The target is a sortase from Actinomycetota, possibly a single domain of the protein: MLPSYSANATSLIQAKTYKRVGTLSISKLKVTSPIYMGITDDVFNRGIGQWPGSAKPGTRGNLVLGGHRTSAQREFADIDRLRGGDIISISLGTKTHKYVVTGHMIVKPTSVWITDQTSSATLTLFSCHPKGKITSRYVVRAVLRT

The starting design is a minibinder of 83 residues: MSYEEFAKALEELEKSGGDKKALKKVVKYLREEKVEALSVSFILLFIVKVTGNKDIEKALDALAGEDVTQDEIIEELEEIIKR

Structure prediction before any mutation:
Amino acid sequence: MLPSYSANATSLIQAKTYKRVGTLSISKLKVTSPIYMGITDDVFNRGIGQWPGSAKPGTRGNLVLGGHRTSAQREFADIDRLRGGDIISISLGTKTHKYVVTGHMIVKPTSVWITDQTSSATLTLFSCHPKGKITSRYVVRAVLRT
Amino acid sequence: MSYEEFAKALEELEKSGGDKKALKKVVKYLREEKVEALSVSFILLFIVKVTGNKDIEKALDALAGEDVTQDEIIEELEEIIKR
Repeated sequence: MLPSYSANATSLIQAKTYKRVGTLSISKLKVTSPIYMGITDDVFNRGIGQWPGSAKPGTRGNLVLGGHRTSAQREFADIDRLRGGDIISISLGTKTHKYVVTGHMIVKPTSVWITDQTSSATLTLFSCHPKGKITSRYVVRAVLRT
Repeated sequence: MSYEEFAKALEELEKSGGDKKALKKVVKYLREEKVEALSVSFILLFIVKVTGNKDIEKALDALAGEDVTQDEIIEELEEIIKR
């Protein structure tokens, strides 16, 4: 049985509490934004959202984050400029975890596999594609720098 | 529809693996509350993942890459649920 990762309804309800996960920084894009647990409009209007139950920053598994491309926040407006080797940082307190971009893809709305658990410490950035549409998804993958 | 009703519908959908009444409520919320594209994207992914509904998967795959609006995609889901 392949391990699977999913959000549950309780986690979506808990997004109303705006639990802070950390701070995302992407120097190349001049992005610095809080990360909150959840995938609702309320979360995304405050910052970047973590898919509930996905891996914690710095741990093995697939950390899945969503962000806006076209709203006032626009944290992921330019994620299509990221290239292999670029650095994405996630900080909480005094700890900083650095992830190295490995690639990108445009996937179908049904590509649930982007949320699948991984054996390595993986970061998945997720947003709409094209900007403002839900007909495709723009995905950036990165791995934790050891 | 209230956020609490929506959240309960998500819970029911997940527990049942595809209860049509719960699914109808979820999709109705997306339309009525004008849920933003990013959130809709995650919620559609959640629906596919928890239901495993092949008709929904096929419909969304057929619309992928097409020049269709969010409202048109939601309407297609509503039609599938009626079947």

The binder's third helix lies across a target surface that includes Phe44, Trp51, His68, Val112, Phe126 and Cys128. Its first helix meets the target around Ala9 to Lys16, and its later helices reach Pro109, Thr110 and Ile134. Nothing here has been tested in an assay: all structures and effects on binding are a model's predictions. Each round makes replacements in the reference, the best design so far, and is judged against it.

Q: What do E36K, in the loop before the binder's third helix, and V48L, within that helix, do together?

A: The pair is predicted to be harmless, with no real gain, so the starting design remains the reference. Lys36 keeps the backbone hydrogen bond to target Asp41 and removes the like-charge pairing that Glu36 had with it. Leu48 rests on target Thr110 and Val112, as valine did. Either neither change matters much here, or they offset each other.

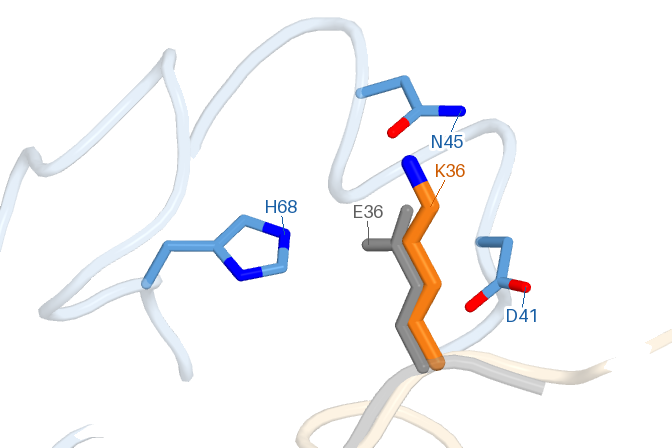
E36K beside target Asp41, Asn45 and His68, with the old side chain gray, the new one orange and target residues blue. These views use one predicted model apiece and draw its polar contacts as dashes; the text follows the consensus of the predictions, so the two can differ.

Q: How does the binder fare with L38F and V48N, both in the third helix?

A: They are predicted to weaken binding and are dropped. Leu38 sat against target Phe44, Gly67, His68 and Cys128, and Val48 against target Thr110 and Val112. The variant cannot be placed reliably, so its contacts are unknown. A bulky ring may crowd the first site, or a polar amide may suit the second poorly.

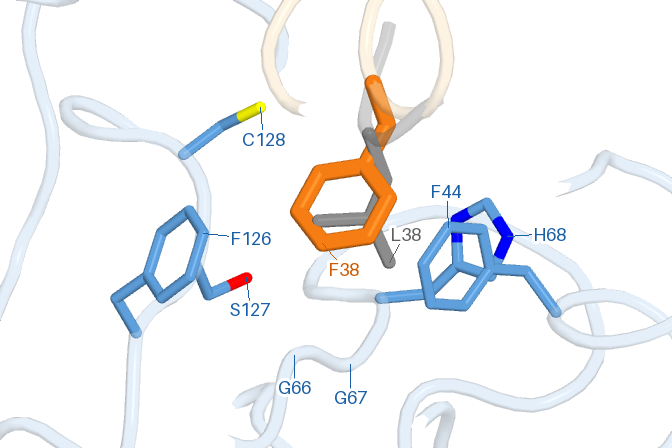
L38F among target Phe44, Gly67, His68, Phe126 and Cys128.

Q: What is the effect of K49Q, further along the third helix?

A: Predicted binding is about unchanged, and the reference stays. Glutamine gives up lysine's salt bridge to target Asp116 and its packing on Val112. It keeps the hydrogen bond to target Thr115 and adds one to the backbone of target Tyr5, which may compensate.

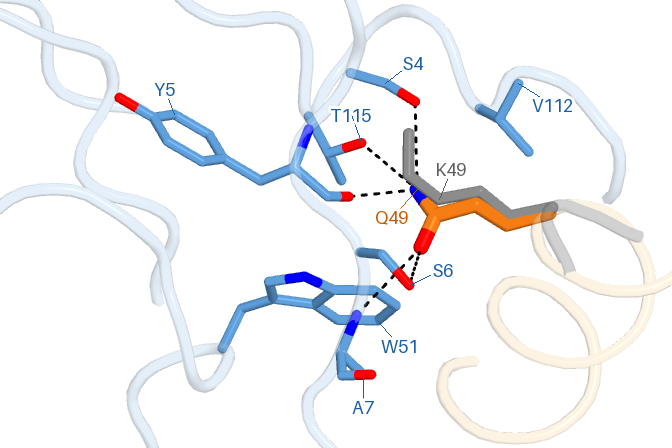
K49Q with target Tyr5, Ser6, Val112 and Thr115.

Q: What follows from F42M with F46G, a turn apart in the third helix?

A: This pair is predicted to be very harmful and is discarded. Phe42 nestled among target Ile39, Phe44, Trp51, Gly66 and Phe126, while Phe46 only grazed the target. No trustworthy complex emerges. Losing both rings probably strips away hydrophobic surface, and glycine may loosen the helix, but the blame cannot be divided.

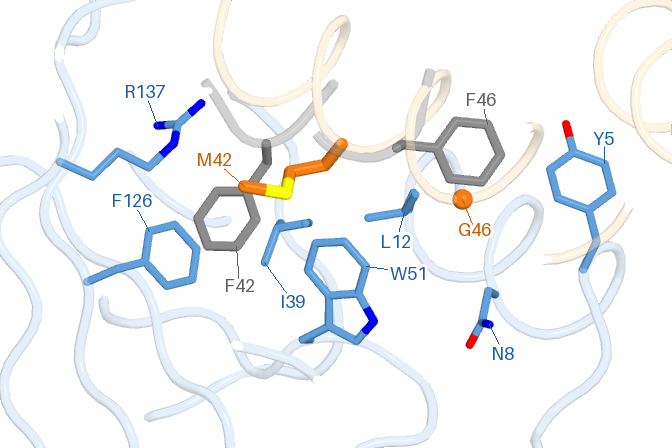
F42M and F46G near target Leu12, Ile39, Trp51 and Phe126.

Q: What happens with L10I in the first helix and S39T in the third?

A: Together they are predicted to strengthen binding, and both enter the reference. Thr39 preserves serine's hydrogen bonds to target Asp41 and, with its extra methyl group, also packs on target Thr40 and Phe44. Ile10 stays on target Leu12 but leaves Ala9. The threonine is the likelier contributor, though neither replacement is tried alone.

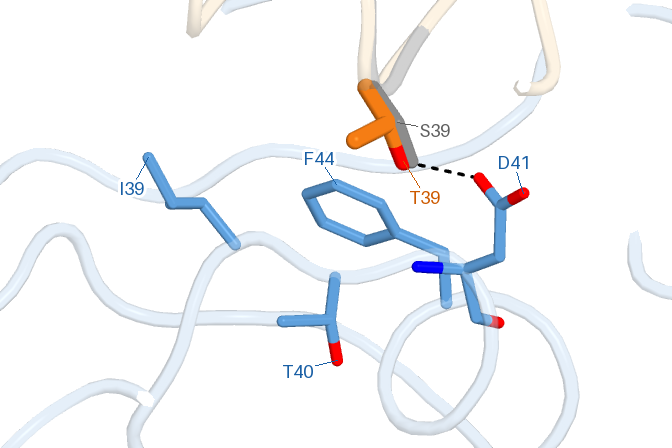
S39T with target Ile39, Thr40, Asp41 and Phe44.

Q: What does F42L do by itself?

A: It is predicted to be harmful, so Phe42 stays. Leucine still touches target Ile39, Phe44, Trp51 and Phe126 but no longer reaches Gly66. Binder residues 36 and 39 also lose backbone-mediated hydrogen bonds with target Asp41. This aromatic-lined pocket seems better filled by a ring than by a smaller aliphatic group.

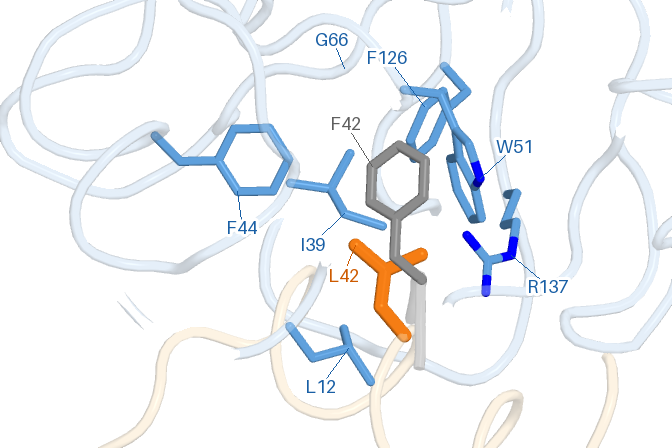
F42L among target Ile39, Phe44, Trp51, Gly66 and Phe126.

Q: What comes of L60A, in the fourth helix, and E66I, in the following loop?

A: Binding is predicted to weaken sharply, and neither is kept. Leu60 packed on target Thr110, which alanine only brushes. Ile66 loses glutamate's faint touch on target Thr135. Further away, binder Ser41 loses its hold on target Phe126 and Arg137. The third helix may have shifted, though which replacement is responsible is unclear.

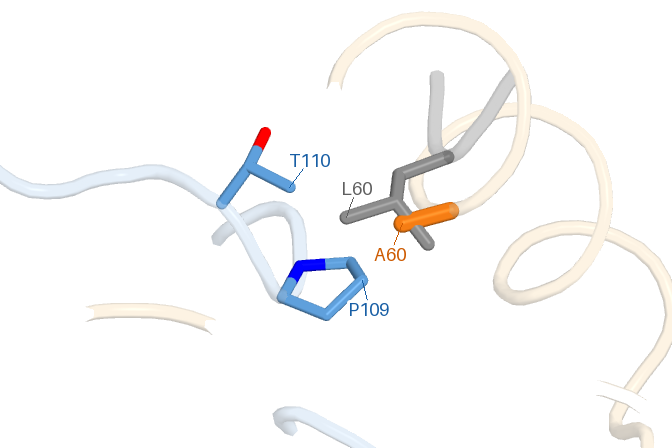
L60A next to target Pro109 and Thr110.

Q: What if F42L is combined with V48E?

A: The model predicts a large loss of binding, and the reference stands. With no dependable placement, the new contacts cannot be read. F42L alone costs less, so Glu48 appears to add harm, perhaps by putting a charge where valine met the nonpolar side chain of target Val112.

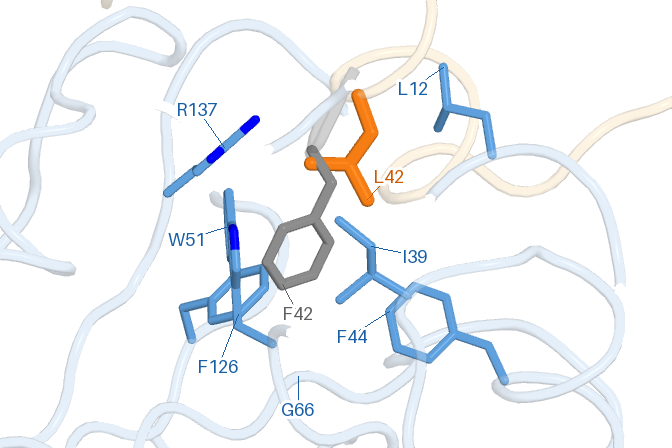
F42L with target Ile39, Phe44, Trp51, Phe126 and Arg137.

Q: What does A7S do in the first helix?

A: It is predicted to be harmless but no improvement, and is left out. In this reference Ala7 has no lasting contact, and serine only skims target Ile13. A small side chain at the rim apparently has little at stake.

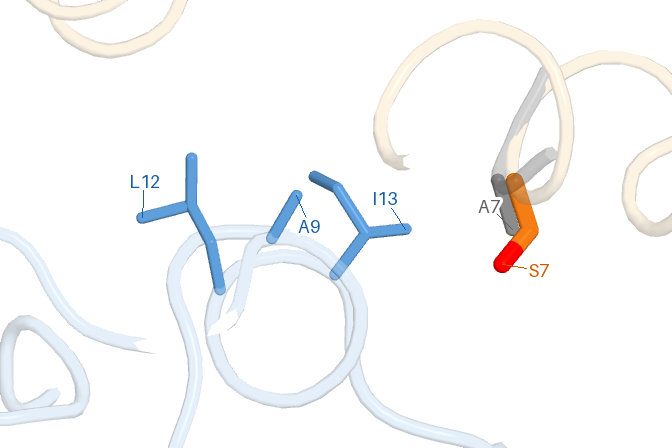
A7S near target Ala9, Leu12 and Ile13.

Q: How does L38E fare near the start of the third helix?

A: It is predicted to be helpful and joins the reference. Leucine packed on target Phe44, Gly67, His68, Phe126 and Cys128. Glutamate keeps His68 and Cys128, and hydrogen-bonds to the backbone of target Arg69, Thr70 and Ser71, as well as the Ser71 side chain. Backbone NH groups in a loop can cradle a carboxylate, which probably outweighs the lost hydrophobic packing. Binder Thr39 also gains a hydrogen bond to target His68.

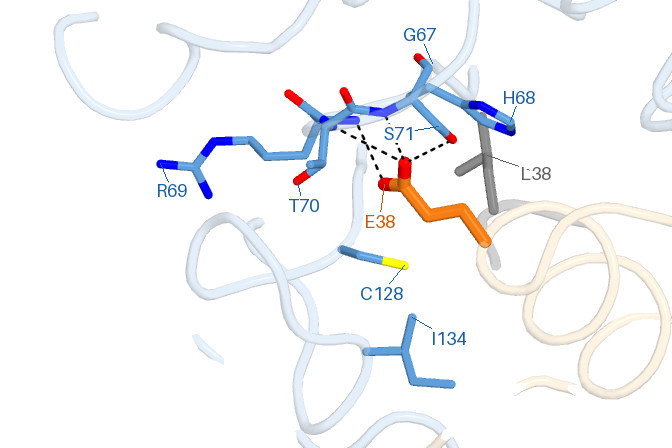
L38E with target His68, Arg69, Thr70, Ser71 and Cys128.

Q: What does E36K do alone in this reference?

A: The model predicts stronger binding, and Lys36 is carried forward. It trades glutamate's hydrogen bond to target Ser71 for one to Asn45, packs on target His68 and Ala72, and ends the like-charge pairing with target Asp41. Binder Glu38 gains a hydrogen bond to target His68. The first round showed no such benefit, so lysine may matter more with acidic Glu38 nearby, or V48L may have masked it.

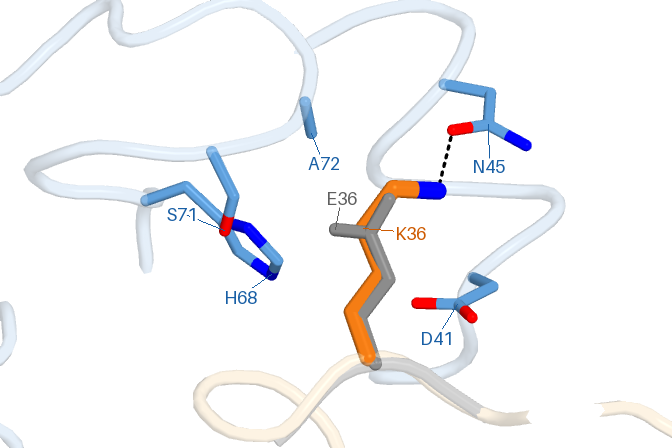
E36K with target Asp41, Asn45, His68, Ser71 and Ala72.

Q: What is the result of A37E, between binder Lys36 and Glu38?

A: It is predicted to be very harmful and is rejected. Alanine scarcely touched target Ile134, whereas glutamate presses on target Cys128 and Gly132. Binder Lys36 loses its packing on target His68 and Ala72, and binder Glu38 its packing on target Arg69. The larger, charged group probably disturbs its neighbours, despite some contacts gained elsewhere.

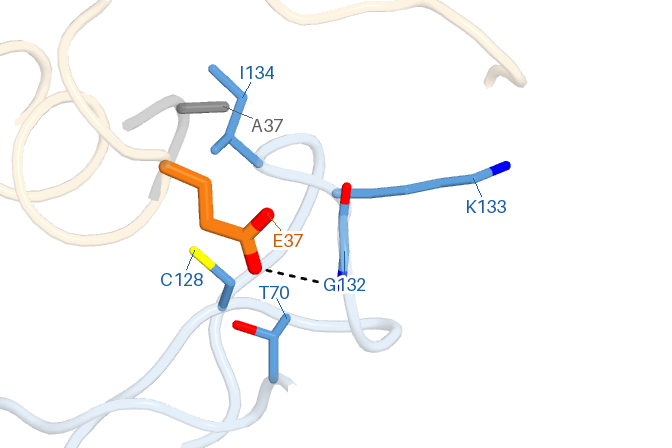
A37E near target Thr70, Cys128, Gly132 and Ile134.

Q: How does K49Q behave in the current reference?

A: Again it is predicted to be harmless without helping, so Lys49 remains. Glutamine loses the salt bridge to target Asp116 but hydrogen-bonds to target Trp51 and Thr115, still packing on Trp51 and Val112. A long polar side chain seems sufficient, charged or not.

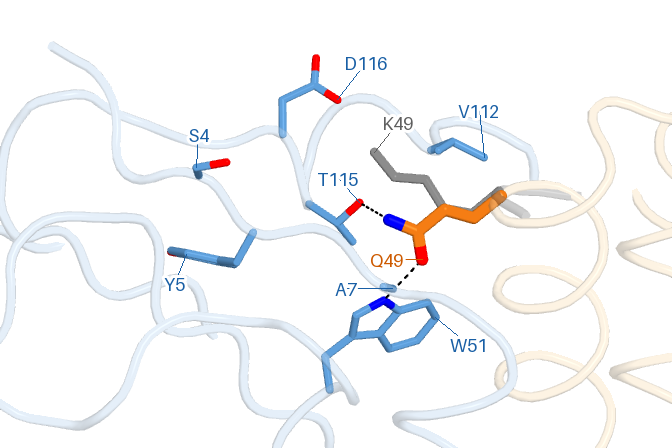
K49Q with target Trp51, Val112, Thr115 and Asp116.

Q: What does the charge reversal K8E do in the first helix?

A: Predicted binding stays much the same, and the replacement is not adopted. Neither lysine nor glutamate holds a contact with the target, which likely explains the indifference.

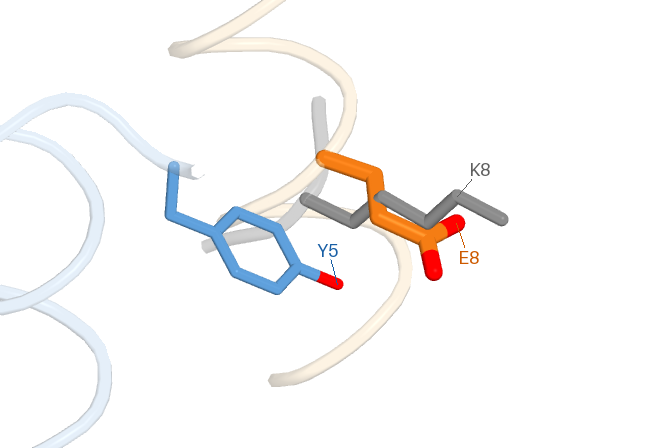
K8E with target Tyr5.

Q: What happens when V26I, in the second helix, accompanies A37E?

A: The pair is predicted to weaken binding greatly and is set aside. Binder position 26 stays clear of the target with either residue. Glu37 again meets target Cys128 and Gly132 and now hydrogen-bonds to target Thr70, while binder Glu38 loses its bond to the Thr70 backbone. A37E alone is similarly costly, so it is the probable cause.

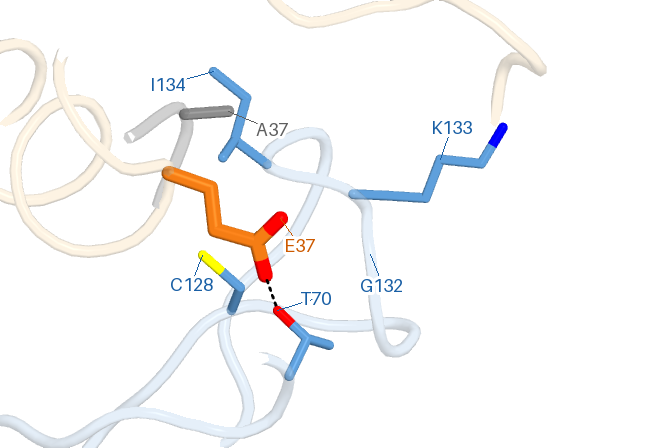
A37E with target Thr70, Cys128, Gly132 and Lys133.

Q: What is the effect of E4Q, near the binder's N-terminus?

A: It is predicted to be neutral, and the reference keeps Glu4. Glutamate packs on target Lys16 and forms a salt bridge with it, while glutamine makes no persistent contact. Peripheral salt bridges often contribute little, because water competes for both charges.

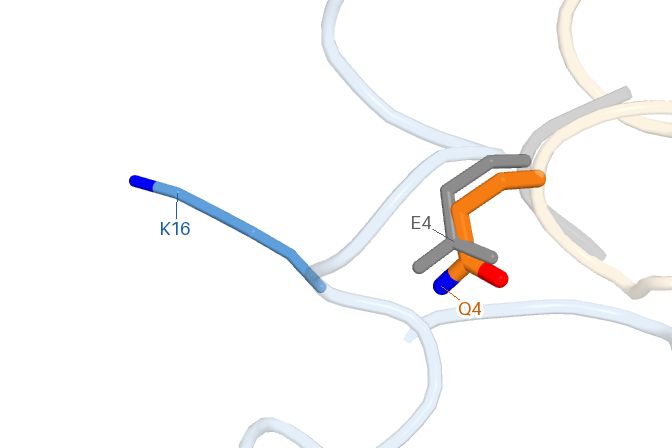
E4Q beside target Lys16.

The best design overall carries L10I, E36K, L38E and S39T. It is predicted to bind far better than the start, with a confidently modelled interface: MSYEEFAKAIEELEKSGGDKKALKKVVKYLREEKVKAETVSFILLFIVKVTGNKDIEKALDALAGEDVTQDEIIEELEEIIKR

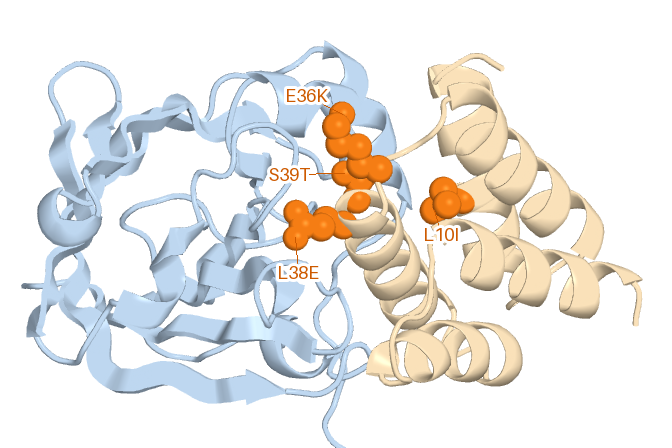
The whole final complex, with the target pale blue, the binder pale orange and side chains that differ from the start as orange spheres.

For this target, the predictions favor an interface centred on the binder's third helix. Position 42 wants an aromatic ring against target Ile39, Phe44 and Phe126, with binder Leu45 and Phe46 extending the hydrophobic face over target Trp51. At the start of the helix, they favor glutamate at 38 for the target loop from His68 to Ser71, and alongside it lysine at 36 near target Asp41 and Asn45. Threonine at 39 fits against target Asp41 and Phe44, though its benefit is seen only together with Ile10.

The predictions also favor keeping 37 small, 48 aliphatic and leucine at 60, although the evidence for the last two comes from paired replacements. Position 49 accepts lysine or glutamine, and the replacements tried at 4, 7 and 8 matter little. The changes to avoid are glutamate at 37, a smaller side chain at 42 and, less certainly, a polar or charged one at 48.